Target, Protein yippee-like: MGRLFKTYLTGPSIICCLNCKTHLTLHDQLISKQFQGRHGTAFLFGTCSNITVGPSEDRTLTTGMHIVADIYCIDCGETLGWKYEFAKEESQKYKVGKYILEKAKIQKEVNFGTQHQPHSLVALENSIM

Starting nanobody, numbered sequentially along its chain: QLQLVETGGGLVKPGGSLRLSCVVSGFTLSGYDFAWVRQAPGKELEWVSSIFNRGGSTYYEDSVKGRFTISTDNAKNTLYLQMSSLKPEDTAVYYCARTGTHEVDFIGSYAHWGQGTQVTVSS

Predicted starting complex, target first:
């Protein structure tokens, strides 16, 4: 939809768009680090906010036939990964309704309650899960 | 009897180099895509690098980019991982794997694996 409704997530660890820092999901929504996109490691999450969902596409994967849709950051438009919409094989249906975020497109933000953080902490390396 | 056999692991000091080899038999390397993956003690598999033979494209995990180079020698049916500027964090068992002709979404859904070769980076 054309209207942008940004959700502010709360929690000890928030996963953000690397480019624009928009909140995408919480660390506790991580299901698996054992996924891979075209350019490397990807992570499966149960929920994802602040995204747009592209067209559905048939995709034949090494794990079988799927329907997926690419997902994009609502703020900056970066390609983030994809959403699984269908899986033919019963063993793969656990993915349906869930989201892949590519590791190279995200970063983790560690929250310390309501305290603001000094600007210099942006220079510290950020660990992605 | 399709096989992938890794060699070239060993003990090396930080900053050192190793070249891993993956000799394939029972199929022609040039027809397939490949990956190197690794598993550190007590950790899950981690993707390291991929080579897409049809297009000649290579890709690397950020932590190894600029230090590792994946390549193939089709005449020798051999896949390589040249590792330089090694760090203690690179300590792991390294596996080569054939990724098949379909797109991969799950690390570990590869059709064929080698037995692995141990790389230990320690002073």
């Amino acid at each position: 939809m054309g209207r942008l409704f940004k959700t502010y997530l709360t929690g000890p660890s928030i996963i953000c768009c690397l480019n624009c820092k928009t909140h995408l999901t919480l660390h506790d929504q991580l299901i698996s680090k054992q996924f891979q996109g075209r350019h490397g490691t990807a992570f499966l999450f149960g929920t994802c906010s602040n995204i747009t969902v592209g067209p559905s596409e048939d995709r034949t994967l090494t794990t079988g036939m799927h329907i997926v849709a690419d997902i994009y950051c609502i703020d900056c438009g970066e390609t983030l990964g994809w959403k699984y919409e269908f899986a033919k094989e019963e063993s793969q249906k656990y993915k349906v309704g869930k989201y892949i975020l590519e590791k190279a497109k995200i970063q983790k933000e560690v929250n310390f309650g309501t305290q603001h953080q000094p600007h210099s902490l942006v220079a510290l390396e950020n660990s992605i899960m | 009897q399709l096989q992938l056999v890794e060699t070239g692991g060993g003990l090396v000091k930080p900053g050192g180099s190793l070249r891993l080899s993956c000799v394939v038999s029972g199929f022609t390397l040039s027809g397939y895509d490949f990956a190197w993956v690794r598993q550190a003690p007590g950790k899950e598999l981690e993707w390291v690098s991929s080579i897409f033979n049809r297009g000649g494209s290579t890709y690397y995990e950020d932590s190894v980019k600029g230090r590792f180079t994946i390549s193939t020698d089709n005449a020798k049916n051999t896949l390589y991982l040249q590792m330089s500027s090694l760090k203690p964090e690179d300590t792991a068992v390294y596996y080569c794997a054939r990724t098949g002709t379909h797109e991969v979404d799950f690390i570990g859904s590869y059709a064929h694996w080698g037995q692995g070769t141990q790389v230990t980076v320690s002073s």

All structures and outcomes here are computed predictions, untested by experiment.

## Mutant 1: Phe52, His102 and Phe106

The nanobody takes three replacements: phenylalanine 52 to tryptophan in CDR2, and histidine 102 to asparagine and phenylalanine 106 to glutamate in CDR3. Predicted binding is improved over the start, and this mutant becomes the incumbent.

Phe106 lay against target Gln34 and Phe35. Glu106 touches target Phe35 and Thr63, hydrogen-bonds to Tyr94 and forms a salt bridge with Lys95. Trp52 makes fuller contact with target Arg38, while Asn102 keeps target Thr62 but loses Thr60 and Leu61. The new charge pair plausibly helps, though the replacements cannot be credited separately here.

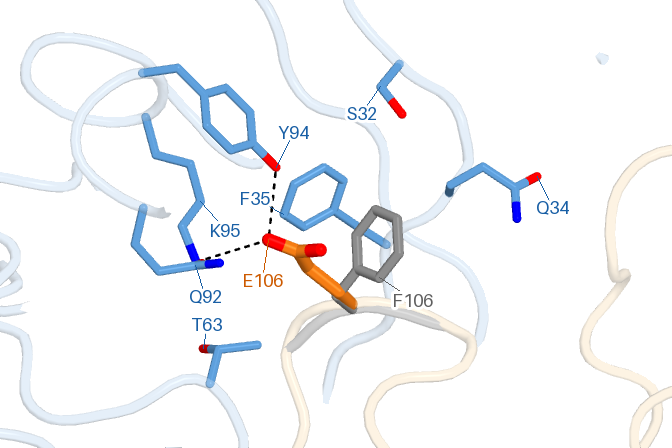
Phenylalanine 106 (gray) to glutamate (orange), with target residues including Phe35, Tyr94 and Lys95 in blue. These views use one predicted model apiece and draw its polar contacts as dashes; some don't hold up in repeat predictions, and the text doesn't count them.

## Mutant 2: Asn102, Asp105 and Ile107

Changing asparagine 102 to histidine, aspartate 105 to methionine and isoleucine 107 to leucine, all in CDR3, is expected to hurt badly. No reliable complex is predicted. In the incumbent, Asp105 pairs with target Lys95 and hydrogen-bonds to Thr63 and Tyr84. Methionine cannot reproduce these bonds, making it a likely but unproven cause.

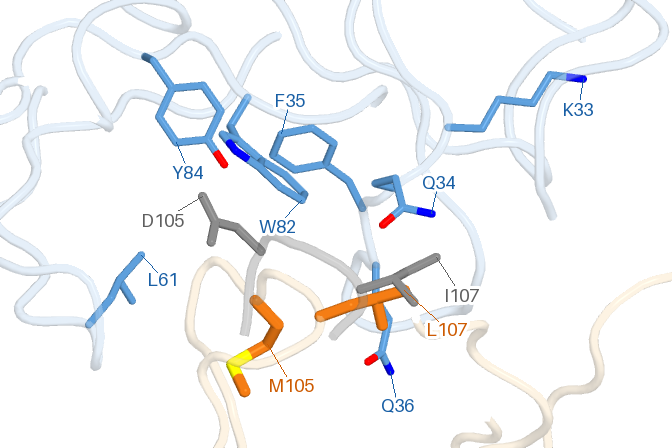
Aspartate 105 to methionine and isoleucine 107 to leucine, near target Gln34, Phe35 and Tyr84.

## Mutant 3: Tyr59, Glu106 and Ser109

This mutant combines tyrosine 59 to proline in CDR2 with glutamate 106 to aspartate and serine 109 to threonine in CDR3. It ranks far lower, and its placement is uncertain. Proline removes the ring resting on target His39, aspartate shortens the reach toward target Lys95, and threonine adds a branch beside target Thr62. Any of these could contribute.

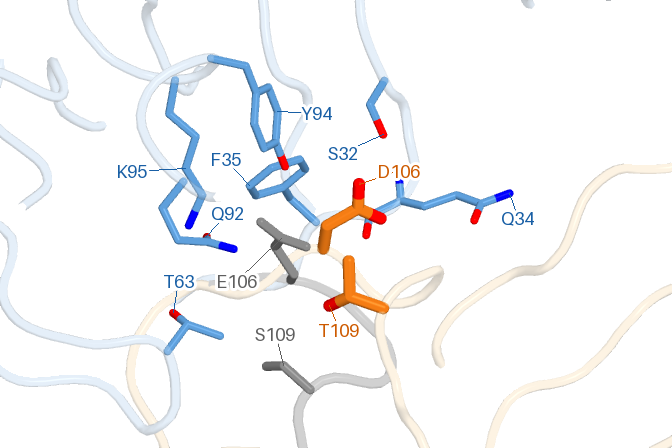
Glutamate 106 to aspartate and serine 109 to threonine, near target Thr63, Tyr94 and Lys95.

## Mutant 4: Asp105

On its own, aspartate 105 to tryptophan is computed to be highly unfavorable. The aspartate fits against target Leu61 and Thr63 while pairing with Lys95. A bulky, neutral ring probably suits neither the space nor its polar partners, although there is no dependable structure to inspect.

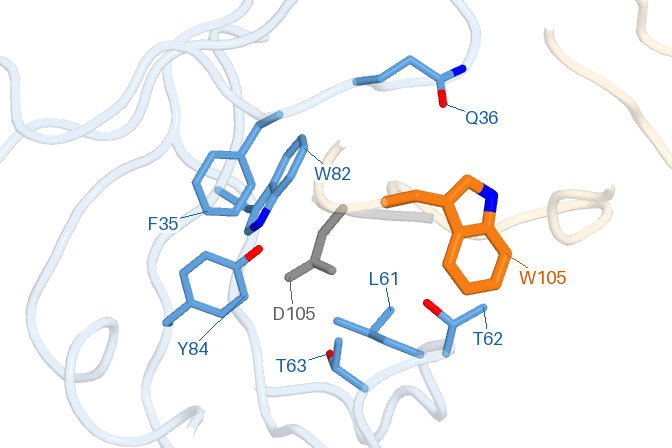
Aspartate 105 to tryptophan, among target Leu61, Thr63 and Tyr84.

## Mutant 5: Asp105

With aspartate 105 to glycine, predicted binding is greatly reduced, and no clear binding mode emerges. Glycine cannot crowd the target, so excess bulk is not the only way to upset this position. Losing the carboxylate's bonds is the likelier explanation, perhaps together with a looser loop.

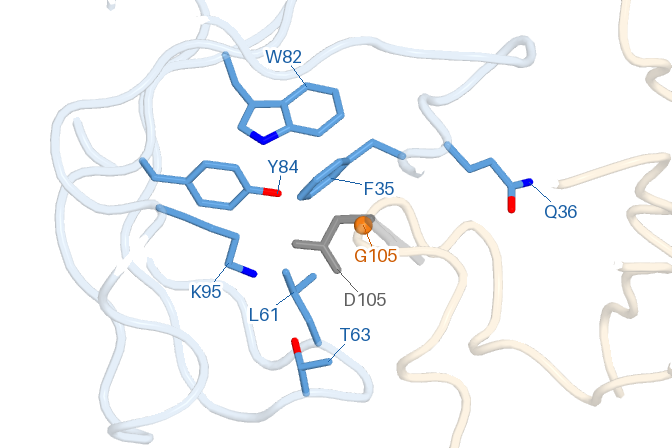
Aspartate 105 to glycine, with target Thr63, Tyr84 and Lys95.

## Mutant 6: Trp52

Reverting tryptophan 52 to phenylalanine is expected to enhance affinity, and the replacement joins the incumbent. Both rings lie against target Arg38. Elsewhere, binder Asn102 gains contact with target Thr60, and binder Trp47 loses contact with target Thr41. These shifts do not clearly explain the result, which suggests that the first mutant's advantage came from position 102, 106 or both.

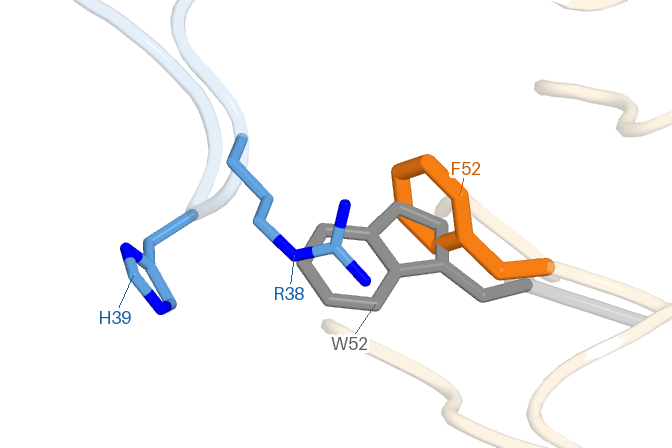
Tryptophan 52 to phenylalanine, beside target Arg38 and His39.

## Mutant 7: Tyr110

The CDR3 replacement tyrosine 110 to threonine ranks far lower than the new incumbent. Tyr110 hydrogen-bonds to target Gln36, whereas the mutant cannot be placed with confidence. Threonine also carries a hydroxyl, but probably holds it too near the backbone to span the same distance.

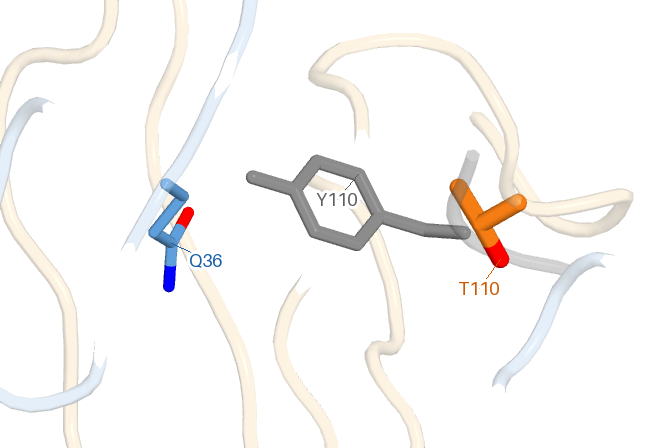
Tyrosine 110 to threonine, with target Gln36.

## Mutant 8: Ser109

Switching serine 109 to asparagine reduces predicted binding. Serine sits against target Thr62 and hydrogen-bonds to it. Asparagine instead has a backbone hydrogen bond with Thr62 and leans on target Thr63, while framework Trp47 loses contact with target Gln36. The larger side chain may nudge the nanobody out of its close fit.

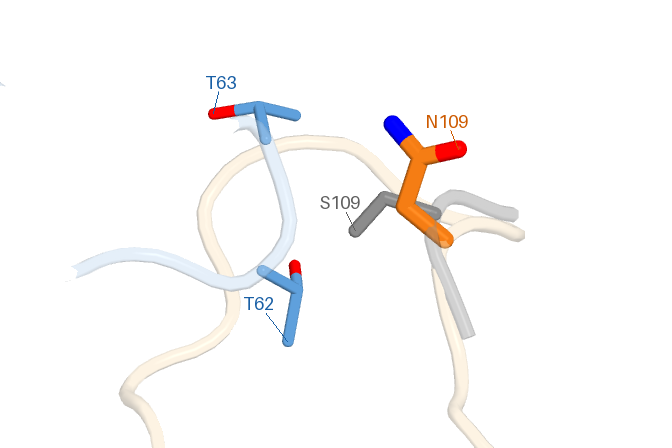
Serine 109 to asparagine, beside target Thr62 and Thr63.

## Mutant 9: Asp105

Lengthening aspartate 105 to glutamate is expected to reduce affinity sharply. The charge is preserved, yet no trustworthy complex results. Target Thr63, Tyr84 and Lys95 seem to require the carboxylate at a precise distance from the binder's backbone, which is itself bonded to the backbone of target Gln36.

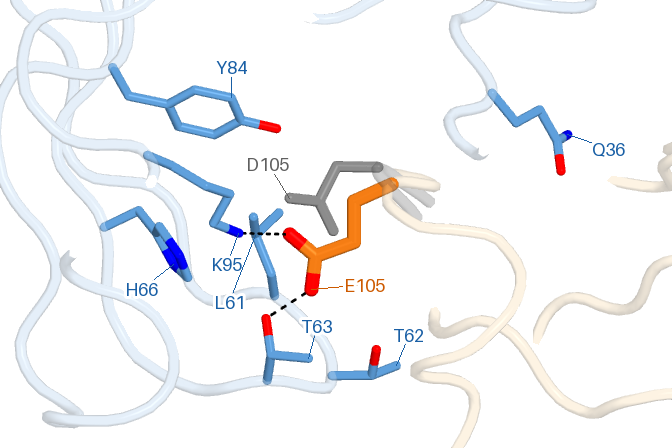
Aspartate 105 to glutamate, among target Gln36, Thr63, Tyr84 and Lys95.

## Mutant 10: Phe52, Thr99 and Ser109

Together, phenylalanine 52 to asparagine, threonine 99 to glycine and serine 109 to glycine are computed to be very unfavorable. The ring against target Arg38 and the hydroxyl beside target Thr62 both disappear, while binder Thr99 only grazed Thr62. The glycines may also loosen CDR3, but the bound arrangement is unresolved and the causes cannot be separated.

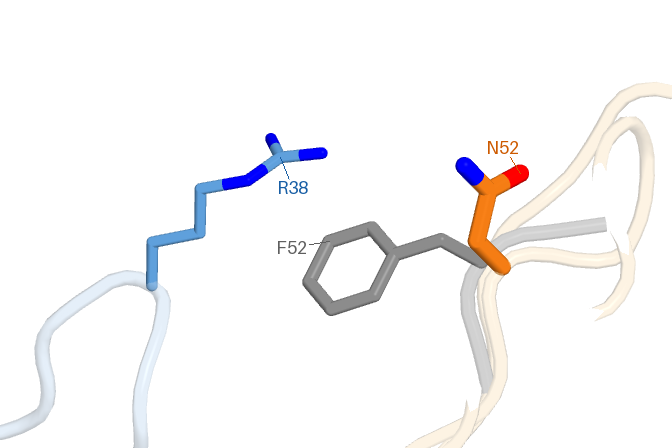
Phenylalanine 52 to asparagine near target Arg38, with the mutant laid onto the incumbent's pose.

## Mutant 11: Tyr110

Predicted binding is much reduced by tyrosine 110 to serine. The hydrogen bond to target Gln36 is gone, and serine finds no lasting partner. Binder Glu103 also loses its salt bridge to target Arg59, and binder Ser109 its packing against target Thr62. Taken with the threonine result, this suggests that the long aromatic side chain both reaches the target and helps position CDR3.

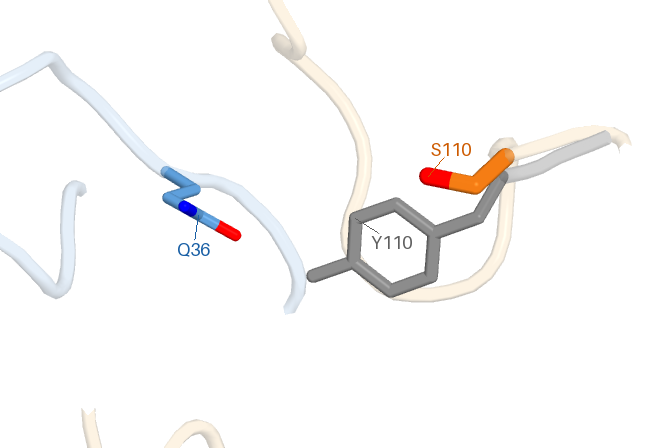
Tyrosine 110 to serine, with target Gln36.

## Mutant 12: Gly56, Asn102 and Ile107

A mutant carrying glycine 56 to asparagine, asparagine 102 to alanine and isoleucine 107 to proline ranks far lower, with no credible placement. Gly56, in CDR2, had no stable target contact, and Asn102 touched target Thr60. Ile107 shared a backbone hydrogen bond with target Gln34. Proline lacks an amide hydrogen and could disrupt that pairing, though its effect is not isolated.

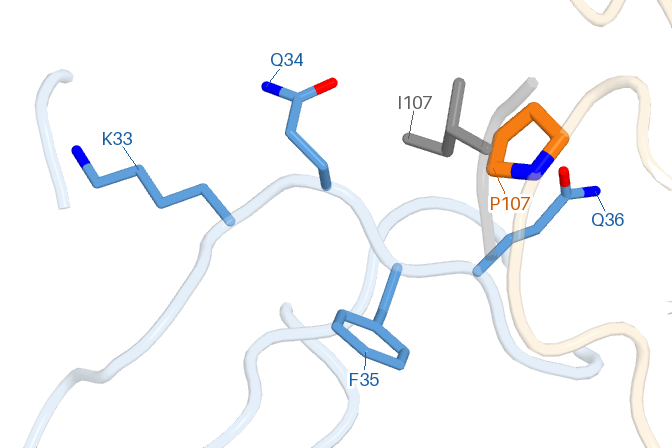
Isoleucine 107 to proline, alongside target Gln34 and Phe35.

## Mutant 13: Ile107

Exchanging isoleucine 107 to methionine leaves predicted binding essentially unchanged, so the incumbent stays. Methionine retains the backbone bond and packing with target Gln34 but gives up Phe35, and binder Ser109 no longer packs against target Thr62. The backbone pairing may matter more here than the exact shape of the hydrophobic side chain.

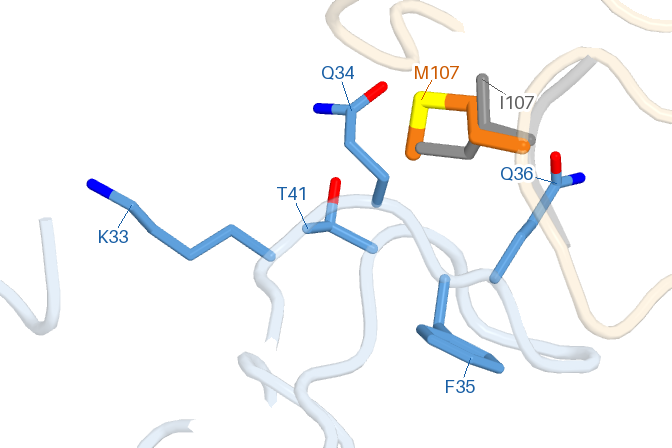
Isoleucine 107 to methionine, alongside target Gln34 and Phe35.

## Mutant 14: Glu106

Cutting glutamate 106 to glycine is expected to hurt severely, and the modelled complex becomes unreliable. The replacement removes the side chain that lies against target Phe35 and Thr63 and bonds with Tyr94 and Lys95. This supports an anchoring role for the glutamate, although added flexibility could also contribute.

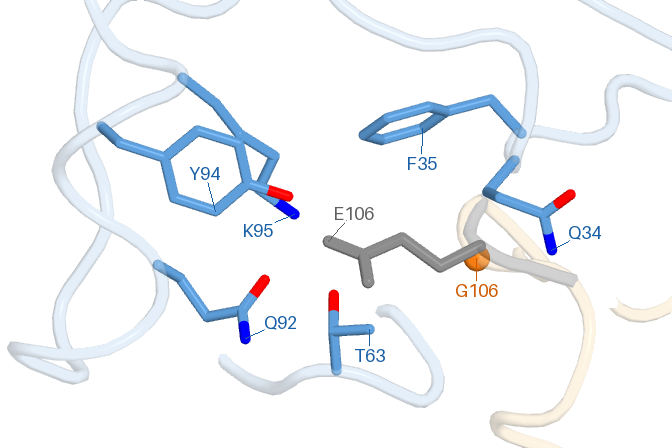
Glutamate 106 to glycine, near target Phe35, Tyr94 and Lys95.

## Mutant 15: Ser109

Serine 109 to leucine is computed to be strongly unfavorable, leaving no well-defined complex. Leucine adds bulk and has no hydroxyl to offer target Thr62. Like the milder setback with asparagine, this points to a preference for a small, polar residue.

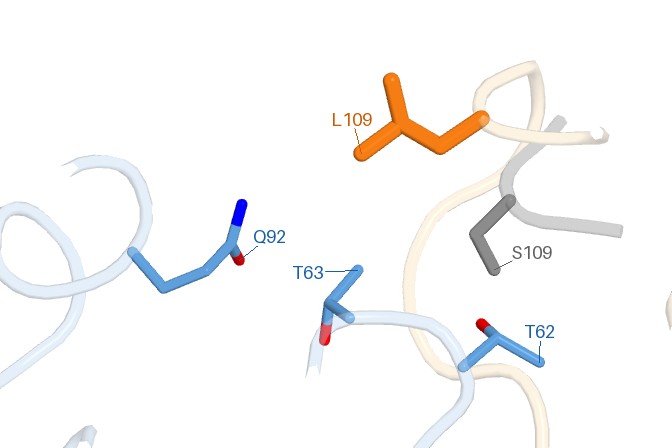
Serine 109 to leucine, beside target Thr62, Thr63 and Gln92.

## Mutant 16: Asp105

Changing aspartate 105 to leucine greatly reduces predicted binding, and the nanobody's position is uncertain. Leucine roughly mimics aspartate's branched shape, but its side chain cannot bond with target Thr63, Tyr84 or Lys95. Across the replacements tried here, both charge and length appear necessary.

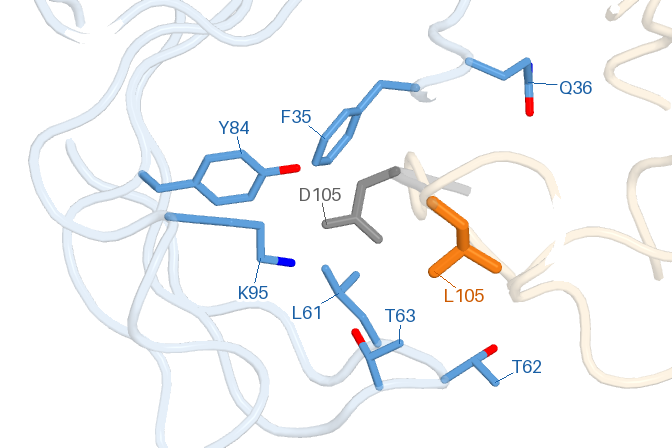
Aspartate 105 to leucine, among target Thr63, Tyr84 and Lys95.

## Mutant 17: Thr101

In CDR3, threonine 101 to aspartate is expected to help, and it is carried forward. Neither residue contacts the target consistently, though binder Glu103 now rests against target Leu61. No direct contact explains the gain, which might reflect loop shape or longer-range electrostatics.

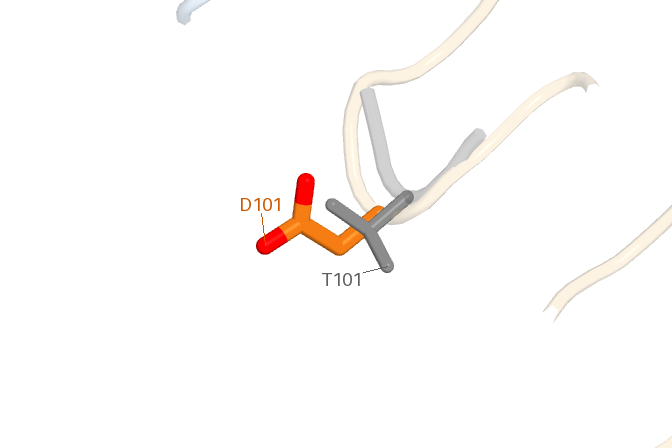
Threonine 101 to aspartate, with no target residue near enough to draw.

## What the target wants from a binder

The best design overall is mutant 17: QLQLVETGGGLVKPGGSLRLSCVVSGFTLSGYDFAWVRQAPGKELEWVSSIFNRGGSTYYEDSVKGRFTISTDNAKNTLYLQMSSLKPEDTAVYYCARTGDNEVDEIGSYAHWGQGTQVTVSS

It carries threonine 101 to aspartate, histidine 102 to asparagine and phenylalanine 106 to glutamate. It ranks far higher than the start, and its interface is predicted with confidence.

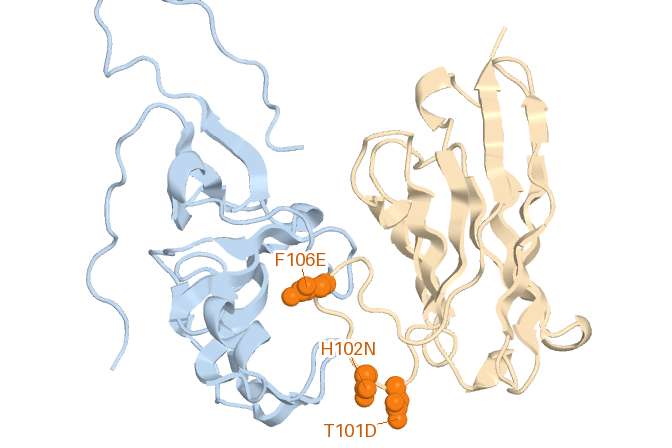
The final complex, with the target pale blue, the binder pale orange and side chains that differ from the start as orange spheres.

The predictions favor an acidic CDR3 that pairs its backbone with target Gln34, Gln36 and Thr62. Binder position 105 calls for aspartate, bonded to target Thr63, Tyr84 and Lys95. Glutamate suits position 106, reaching target Tyr94 and Lys95. A small, polar serine at 109 and a long tyrosine at 110 are preferred for target Thr62 and Gln36, respectively. Position 107 accepts isoleucine or methionine, phenylalanine outranks tryptophan at 52, and aspartate outranks threonine at 101.

The binder's Asn102, Glu103 and Tyr59, and framework Glu44, Leu45, Trp47 and Glu61, also contribute modelled contacts, as does Val104, but none is tested alone. The predictions argue against resizing or neutralizing Asp105, removing the Glu106 side chain, enlarging Ser109 or shortening Tyr110.